Scientist: The target is a DUF1364 domain-containing protein: MKHKSKKITQSAKGEECQIRIPGVCNFNEETTVFCHLNGAGMALKNNDNEGAYGCSNCHAAMDGQLKTTFSHDELKLMHLEAVMRTQRILLEKELIVLK

The starting nanobody, numbered sequentially like the target, is: QWQLVESGGGLVQAGGSLRLSCTASGFTSSRQDYGWYRQTAGNEREWVAFIYKDDDTRYADSVKGRFTISRDNAKNTVYLQMNSLKPEDTAVYYCATYVRYGGGGSWYWGQGTPVTVSS

Here is the predicted structure of the unmutated complex.
């Protein structure tokens, strides 16, 4: 079952990019969107909280639409680290909770 | 007026070390993300190292294990310790930061400090 939250995805507006790929990130909060993880080793789509705040450039790099000097595995690791940083922000905003 | 001033460049033999400094002035109390870049004649600036406001660091593959970026917030200064220098490290080194102005921002660059590594 996949959980959806428009509040979580819309919370990215105006936030700092957490993906922050060196030499790629434009640091422009106006472009920040919620960048969901895809294919975390499974065929299923991820829950809405399984993503990171990412600027337009970092998002394009993660989607393979912007060339970088990093390997696919390095980019994936940066995305996963960004998800963890974003989870902390979502907890602070009370958009997700630990029970 | 915000300024970045690099220092510490010079001539060094291969295998030697240099420590670059980048001092920020005109900035207020906010912690900043800083990067070091380098440029040779006729080429685009190349990213070298980055330090984020949370002290996380990243390095280009060409310098990993040899260069270390650090900062001293009390002095508004960022350092690049360059060890085991090679002739291919010869370049003008620039520090840079991104400064936000509510909904946007700009990159600020220093004027650069030249580094020459002789064989």
């Amino acid at each position: 079952m996949k959980h959806k939250s428009k509040k979580i995805t819309q919370s990215a507006k105006g936030e700092e990019c957490q993906i922050r790929i060196p030499g790629v990130c434009n640091f422009n909060e106006e472009t920040t969107v919620f960048c969901h993880l895809n294919g975390a080793g499974m065929a299923l789509k991820n829950n809405d909280n399984e993503g990171a705040y990412g600027c337009s450039n970092c998002h394009a790099a993660m989607d393979g639409q912007l060339k970088t000097t990093f390997s696919h595995d390095e980019l994936k690791l940066m995305h996963l680290e960004a998800v963890m940083r974003t989870q902390r922000i979502l907890l602070e905003k009370e958009l997700i909770v630990l029970k | 007026q915000w300024q970045l001033v690099e220092s510490g460049g010079g001539l060094v033999q291969a295998g030697g070390s240099l420590r670059l400094s980048c001092t920020a002035s005109g900035f207020t109390s906010s912690r900043q993300d800083y990067g070091w870049y380098r440029q040779t004649a006729g080429n685009e600036r190349e990213w070298v190292a980055f330090i984020y406001k949370d002290d996380d660091t990243r390095y280009a593959d060409s310098v990993k294990g040899r260069f270390t970026i650090s900062r001293d917030n009390a002095k508004n200064t960022v350092y690049l310790q360059m060890n085991s220098l090679k002739p291919e490290d010869t370049a003008v080194y620039y520090c840079a930061t991104y400064v936000r102005y509510g909904g946007g921002g700009s990159w600020y660059w220093g004027q650069g400090t030249p580094v020459t590594v002789s064989s």

Colleague: Every structure and binding verdict here comes from prediction, not measurement.

Scientist: What happens with S29V and R58K in the binder?

Colleague: Ser29 in CDR1 has no stable contact. Arg58 in CDR2 rests on target Pro22 and forms a salt bridge with Glu81, close to the target's like-charged Arg85. The variant outperforms in silico and becomes the baseline. Lys58 keeps the packing and bridge and adds target Met78, while Val29 stays unengaged. Less repulsion from Arg85 may help, though neither edit is isolated.

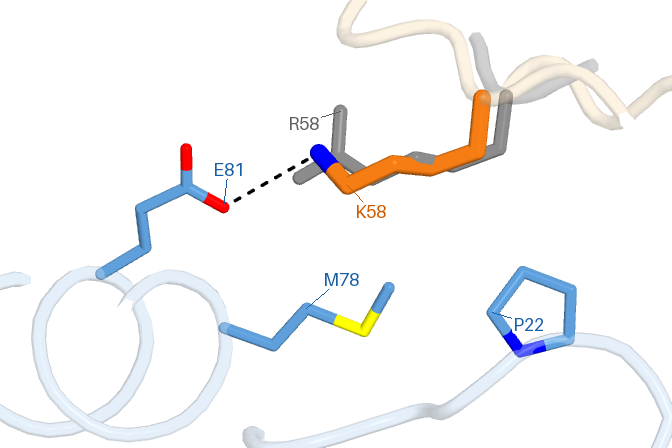
R58K beside target Pro22, Met78 and Glu81, with the old side chain gray, the new orange and target residues blue. Only one of the repeated predictions is pictured each time, with dashes for its possible hydrogen bonds; the text follows the consensus of the predictions, so the two can differ.

Scientist: How about F50V, Y52Q, K58F and R100W?

Colleague: Phe50 grazes target Phe27, and Tyr52 hydrogen-bonds to the backbone of target Arg20. Lys58 pairs with target Glu81, and Arg100 with target Glu16 and Glu29. The predicted loss is large, and no reliable pose emerges. Removing positive charges that face acidic residues plausibly contributes.

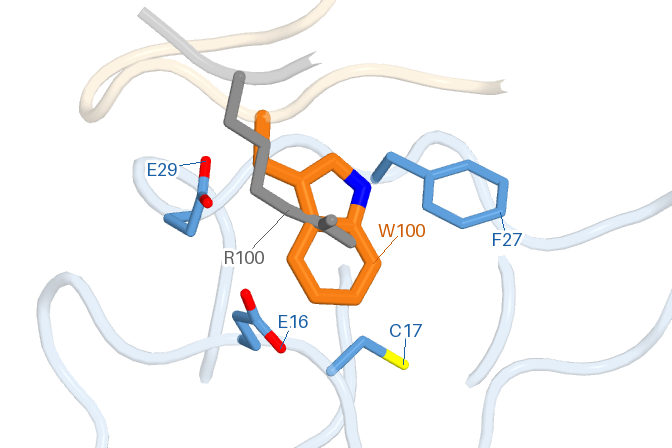
R100W overlaid on the earlier pose, near target Glu16, Phe27 and Glu29.

Scientist: And T57L alone?

Colleague: Thr57 in CDR2 makes no lasting contact with the target. The edit is predicted to be beneficial and joins the baseline. Leu57 makes none either, so contacts don't explain the gain.

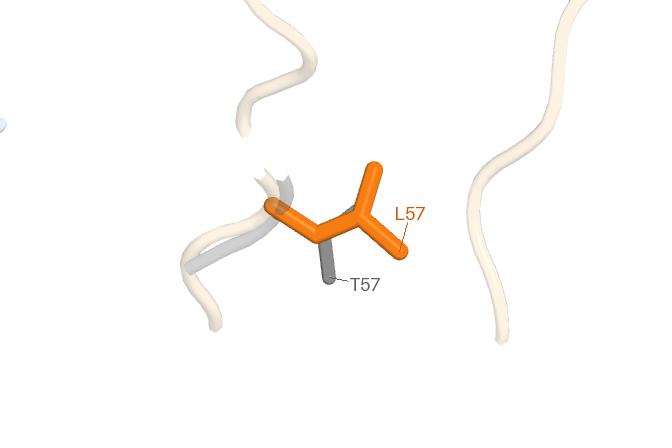
T57L, with no target residue near enough to draw.

Scientist: What do K58Y, Y98I, G103H and W107Q do?

Colleague: Lys58 bridges to target Glu81. In CDR3, Tyr98 and Trp107 lie against target Phe27, and Gly103 brushes target Glu30. The set is predicted to be neutral, so the baseline stands. Tyr58 hydrogen-bonds to Glu81, Ile98 and Gln107 still meet Phe27, and binder Gly105 gains a backbone hydrogen bond to that residue. Binder Asp33, however, nears the like-charged target Glu16. Gains and costs may cancel.

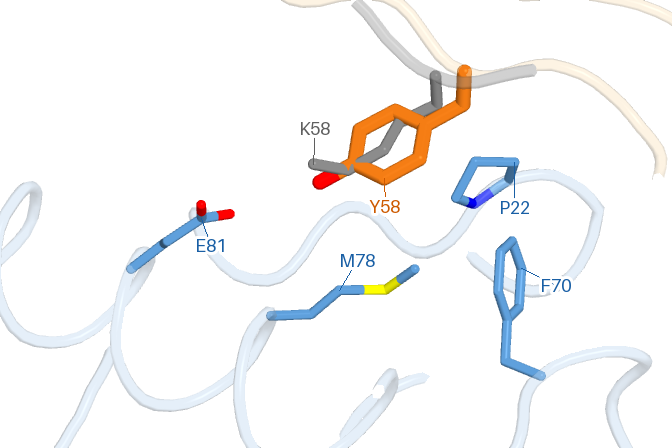
K58Y with target Pro22, Phe70, Met78 and Glu81.

Scientist: What about D33P, D56E, G105H and W107E?

Colleague: Asp33 skims target Phe27, Trp107 packs against it, Asp56 pairs with target Arg20, and Gly105 has no regular partner. This variant is superior by the score and becomes the baseline. Pro33 settles on Phe27, Glu56 bridges to both Arg20 and Arg85 of the target, and His105 meets target Asn28 and hydrogen-bonds to Asn26's backbone. Glu107 loses contact. Glutamate's longer reach at 56 may help, but the credit belongs to the whole set.

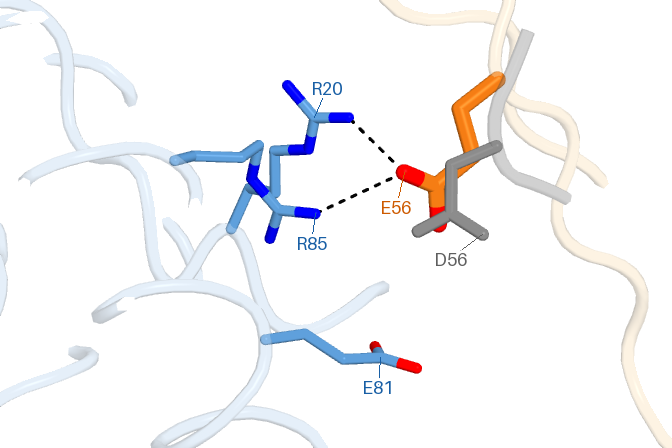
D56E with target Arg20, Glu81 and Arg85.

Scientist: And V99G, Y101V, G104I and S106G, all in CDR3?

Colleague: Of the old residues, only Gly104 reaches the target, lightly, at Glu30. The result is a predicted gain, and all four edits carry forward. None of the new residues holds a contact, but binder Arg100 gains a salt bridge to Glu30, perhaps because the loop sits differently.

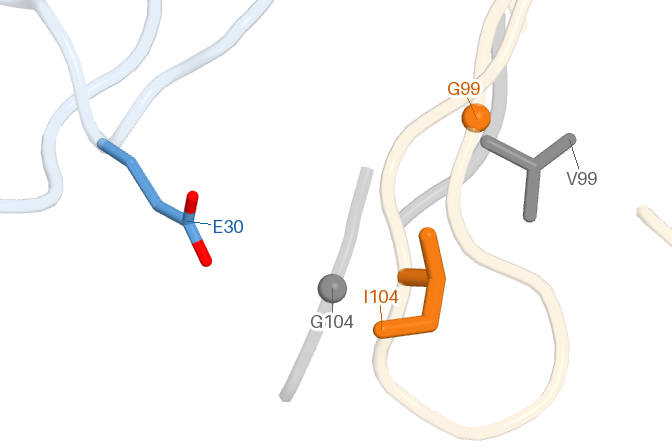
G104I and V99G with target Glu30.

Scientist: How do D54L, E56N, R100K and G103E fare?

Colleague: Asp54 and Glu56 pair with target Arg20, Glu56 also with Arg85, and Arg100 with target Glu29 and Glu30. Gly103 is unengaged. By the model, this variant is far less likely to bind. Those salt bridges all vanish, as do the hydrogen bonds from binder Tyr52 and His105 to the target backbone. Leaving the target's arginines without acidic partners is a likely cost.

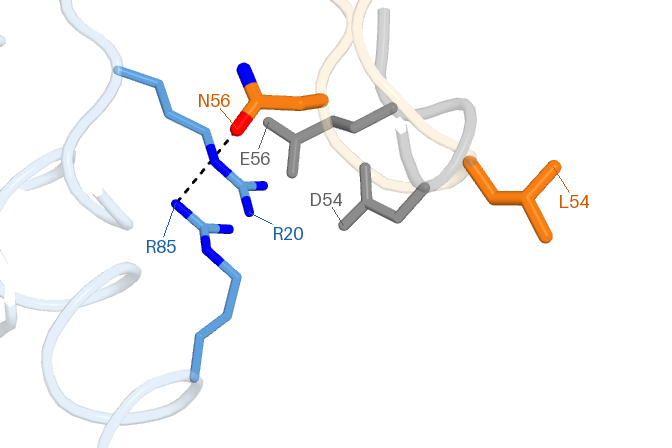
E56N and D54L with target Arg20 and Arg85.

Scientist: What follows from Q32H, R100K, H105Y and E107M?

Colleague: Gln32 and Glu107 lack stable contacts, Arg100 pairs with target Glu29 and Glu30, and His105 meets target Asn26, Phe27 and Asn28. The variant underperforms in silico. Lys100 bridges only to Glu30. Tyr105 hydrogen-bonds to Glu29 and lies against Asn28 and Glu30, giving up Asn26 and Phe27. Binder Phe50 also leaves Phe27, so poorer coverage of that ring may matter.

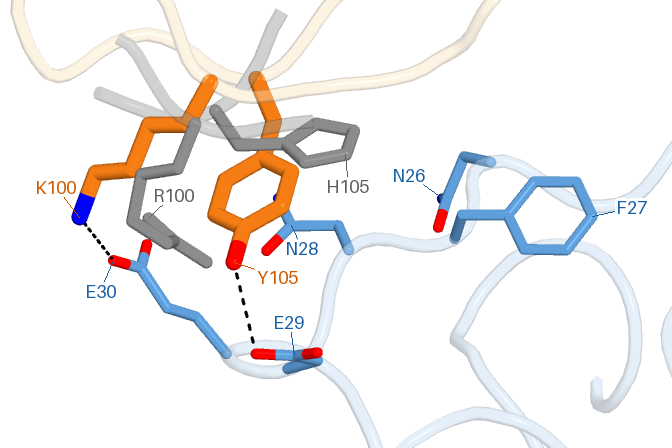
H105Y and R100K with target residues Asn26 through Glu30.

Scientist: Suppose the edits are P33T, D54T, E56K and Y98N.

Colleague: Pro33 and Tyr98 press on target Phe27, while Asp54 and Glu56 pair with target Arg20. This is predicted to be strongly deleterious, and the binder cannot be placed with confidence. Lysine would probably repel the target's arginines, and small polar residues seem poor cover for Phe27.

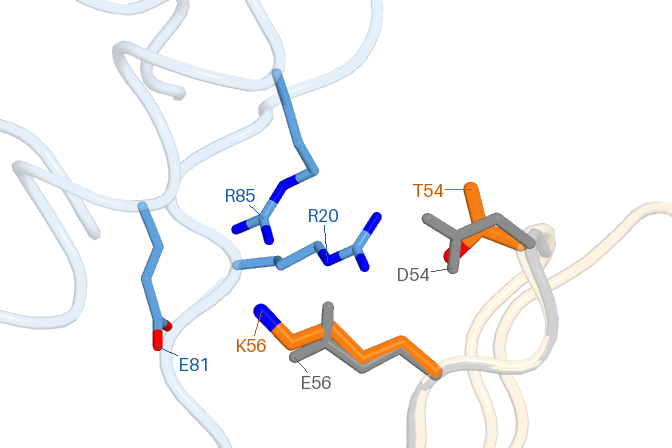
E56K and D54T overlaid on the earlier pose, near target Arg20, Glu81 and Arg85.

Scientist: What about F50M, Y52S, Y98M and G103E?

Colleague: The three aromatics all touch target Phe27, with Phe50 also on target Pro22 and Tyr52 on target Arg20. Gly103 has no partner. The variant is far inferior by the score, with no trustworthy pose. I suspect that losing the rings together dismantles the packing around Phe27.

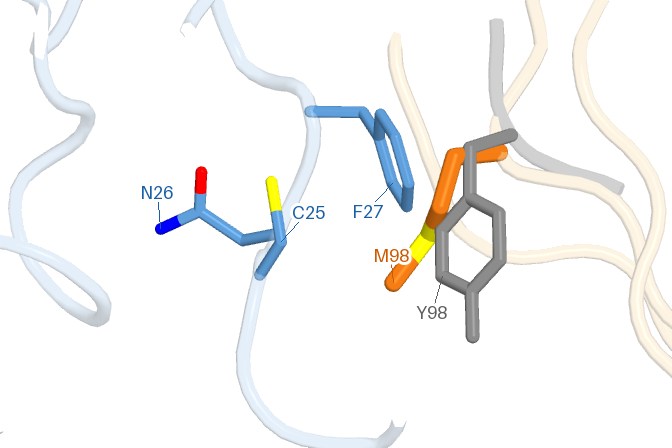
Y98M overlaid on the earlier pose, near target Cys25, Asn26 and Phe27.

Scientist: And Y52E with E56W?

Colleague: Both old residues lie against target Arg20, Tyr52 bonding to its backbone and Glu56 pairing with its charge. The predicted loss is large, and the new contacts are uncertain. Exchanging the places of ring and acid apparently fails to preserve their roles.

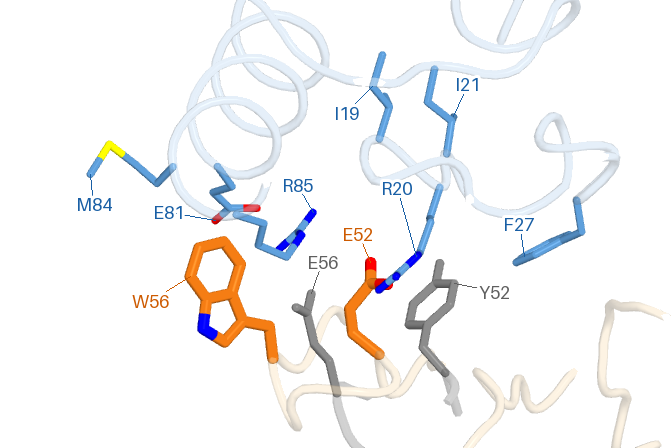
Y52E and E56W with target Arg20, Phe27, Glu81 and Arg85.

Scientist: How does the model treat Y52L, K53S, E56M and G103A?

Colleague: Tyr52 and Glu56 hold target Arg20, Lys53 forms a salt bridge with target Glu16, and Gly103 is free of steady contacts. The variant underperforms badly in silico and has no dependable pose. The new CDR2 side chains cannot form salt bridges, and leucine lacks tyrosine's hydroxyl, which could explain it.

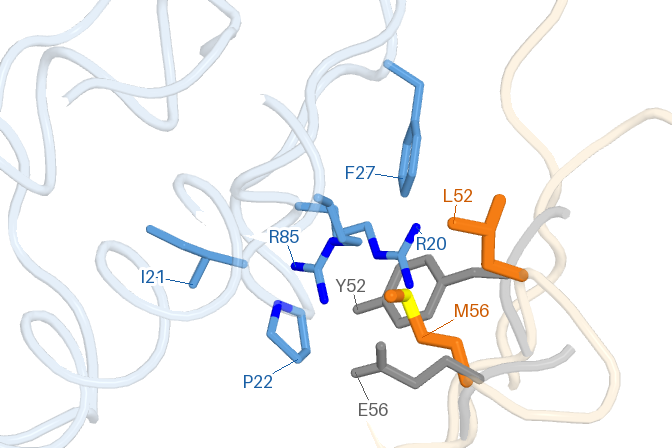
E56M and Y52L overlaid on the earlier pose, near target Arg20, Phe27 and Arg85.

Scientist: What do F50Q and Y52D give?

Colleague: Phe50 covers target Pro22 and Phe27, and Tyr52 spans target Arg20 and Phe27. Binding is much less likely, by the model. Gln50 hydrogen-bonds to Arg20's backbone and Asp52 pairs with its charge, but binder Glu56 loses its own bridge to Arg20, and neither new residue packs against Phe27. The new polar contacts seem a poor exchange for aromatic packing.

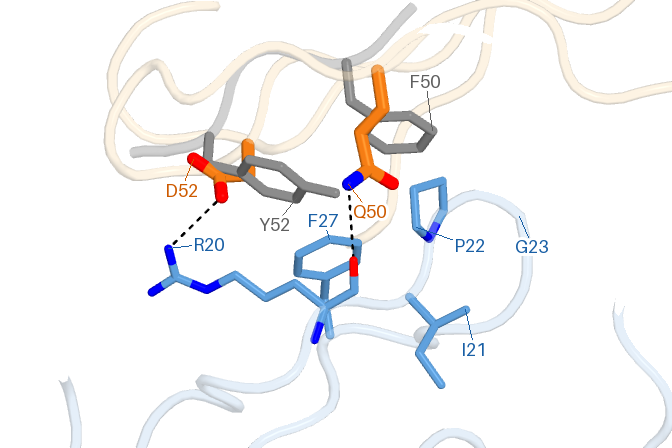
F50Q and Y52D with target Arg20, Pro22 and Phe27.

Scientist: And Y52W by itself?

Colleague: Tyr52 lies against target Arg20 and Phe27 and bonds to Arg20's backbone. The edit is predicted to be deleterious. Trp52 keeps the packing but loses the hydrogen bond, and binder Glu56 stops packing against Arg20. That suggests tyrosine's hydroxyl and size matter beyond its being aromatic.

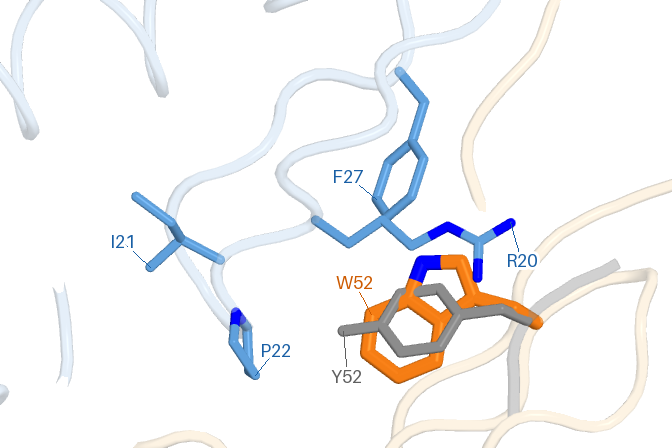
Y52W with target Arg20, Ile21, Pro22 and Phe27.

Scientist: What about D55G?

Colleague: Asp55 in CDR2 has no persistent target contact. The variant is about level by the score, and the baseline keeps aspartate. Gly55 has no contact either, so this acid appears dispensable despite lying between two that form salt bridges.

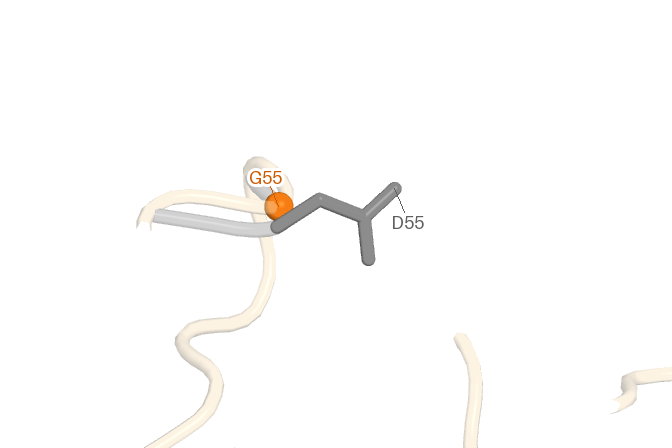
D55G, with no target residue within drawing range.

Scientist: How does R100K do on its own?

Colleague: Arg100 bridges to target Glu29 and Glu30. The edit is predicted to be neutral and is not adopted. Lys100 retains only the Glu30 bridge, which seems sufficient. The earlier losses involving R100K therefore probably owe more to the accompanying edits, or to the combinations.

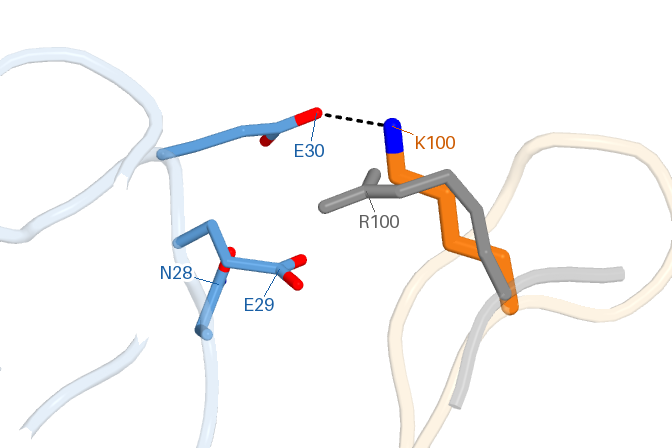
R100K with target Asn28, Glu29 and Glu30.

Scientist: And E56D with K58Y?

Colleague: Glu56 reaches target Arg20 and Arg85, while Lys58 touches target Pro22 and pairs with Glu81. This variant is inferior by the score. The shorter Asp56 bridges only to Arg20, and Tyr58 lies against target Pro22 and Met78 without engaging Glu81. Either missing bridge could contribute.

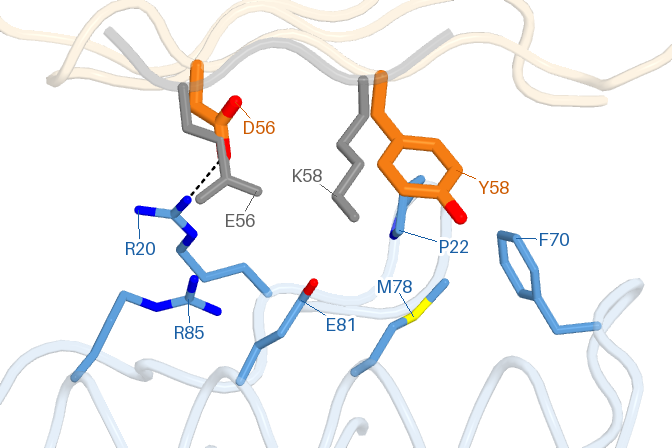
K58Y and E56D with target Arg20, Pro22, Met78, Glu81 and Arg85.

Scientist: What happens with P33L and Y98L?

Colleague: Pro33 and Tyr98 both sit against target Phe27. The pair of edits brings a predicted loss. Both leucines still reach that ring, but binder Phe50 no longer packs against it. Shape may matter here as well as hydrophobicity.

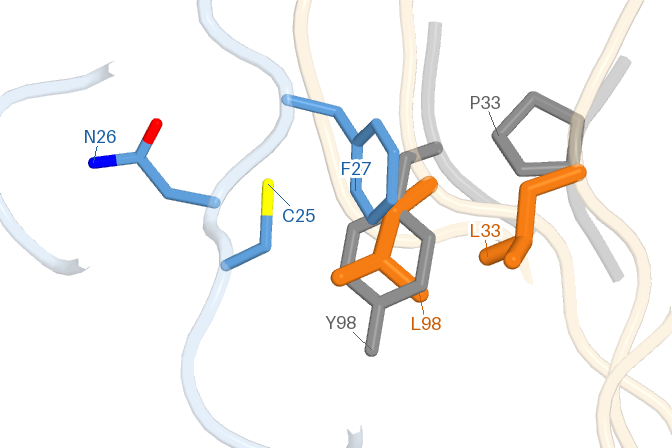
Y98L and P33L with target Cys25, Asn26 and Phe27.

Scientist: And K58Y alone?

Colleague: Lys58 rests on target Pro22 and pairs with Glu81. The variant underperforms in silico. Tyr58 keeps only Pro22, pointing to the lost salt bridge as the cost. In the earlier neutral variant containing K58Y, tyrosine hydrogen-bonds to Glu81, and that bond or the other edits may compensate.

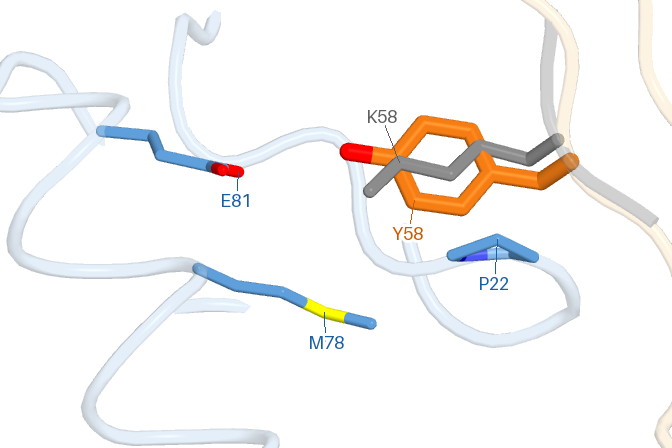
K58Y with target Pro22, Met78 and Glu81.

Scientist: Which design is best overall?

Colleague: It carries S29V, D33P, D56E, T57L, R58K, V99G, Y101V, G104I, G105H, S106G and W107E. By the model, it is far more likely to bind than the starting design, and its interface is confidently predicted.

Its sequence is: QWQLVESGGGLVQAGGSLRLSCTASGFTVSRQPYGWYRQTAGNEREWVAFIYKDDELKYADSVKGRFTISRDNAKNTVYLQMNSLKPEDTAVYYCATYGRVGGIHGEYWGQGTPVTVSS

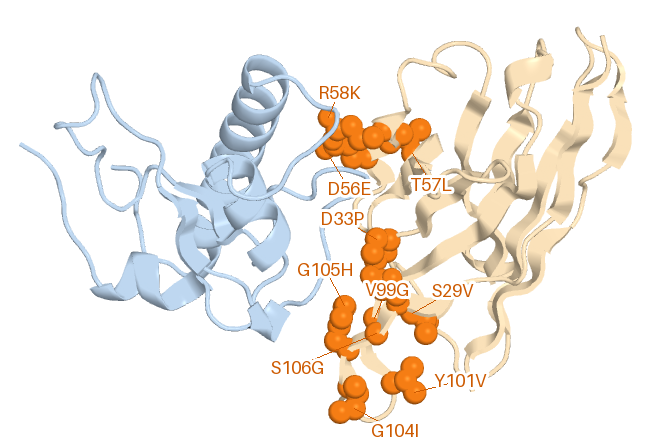
The final complex, with the target pale blue, the binder pale orange and side chains that differ from the start as orange spheres.

Scientist: So what does this target want from a binder?

Colleague: The predictions favor close packing around target Pro22 and Phe27. The binder's Pro33, Phe50, Tyr52, Tyr98 and His105 gather around Phe27, while its framework Trp47 covers target Pro22, Gly23 and Phe70. Tyr52 and His105 also hydrogen-bond to the target backbone, and even tryptophan falls short at 52.

They also favor matched charges: acids at binder 54 and 56 for target Arg20, with glutamate at 56 reaching Arg85 too; lysines at 53 and 58 for target Glu16 and Glu81; and arginine or lysine at 100 for target Glu30. Positions without direct contacts, such as 57, can still bring predicted gains.

They argue against stripping the aromatics around Phe27, removing the acids facing Arg20, or swapping Lys58 for tyrosine alone. Much of this evidence comes from combined edits, so it speaks more firmly for these groups of residues than for each member.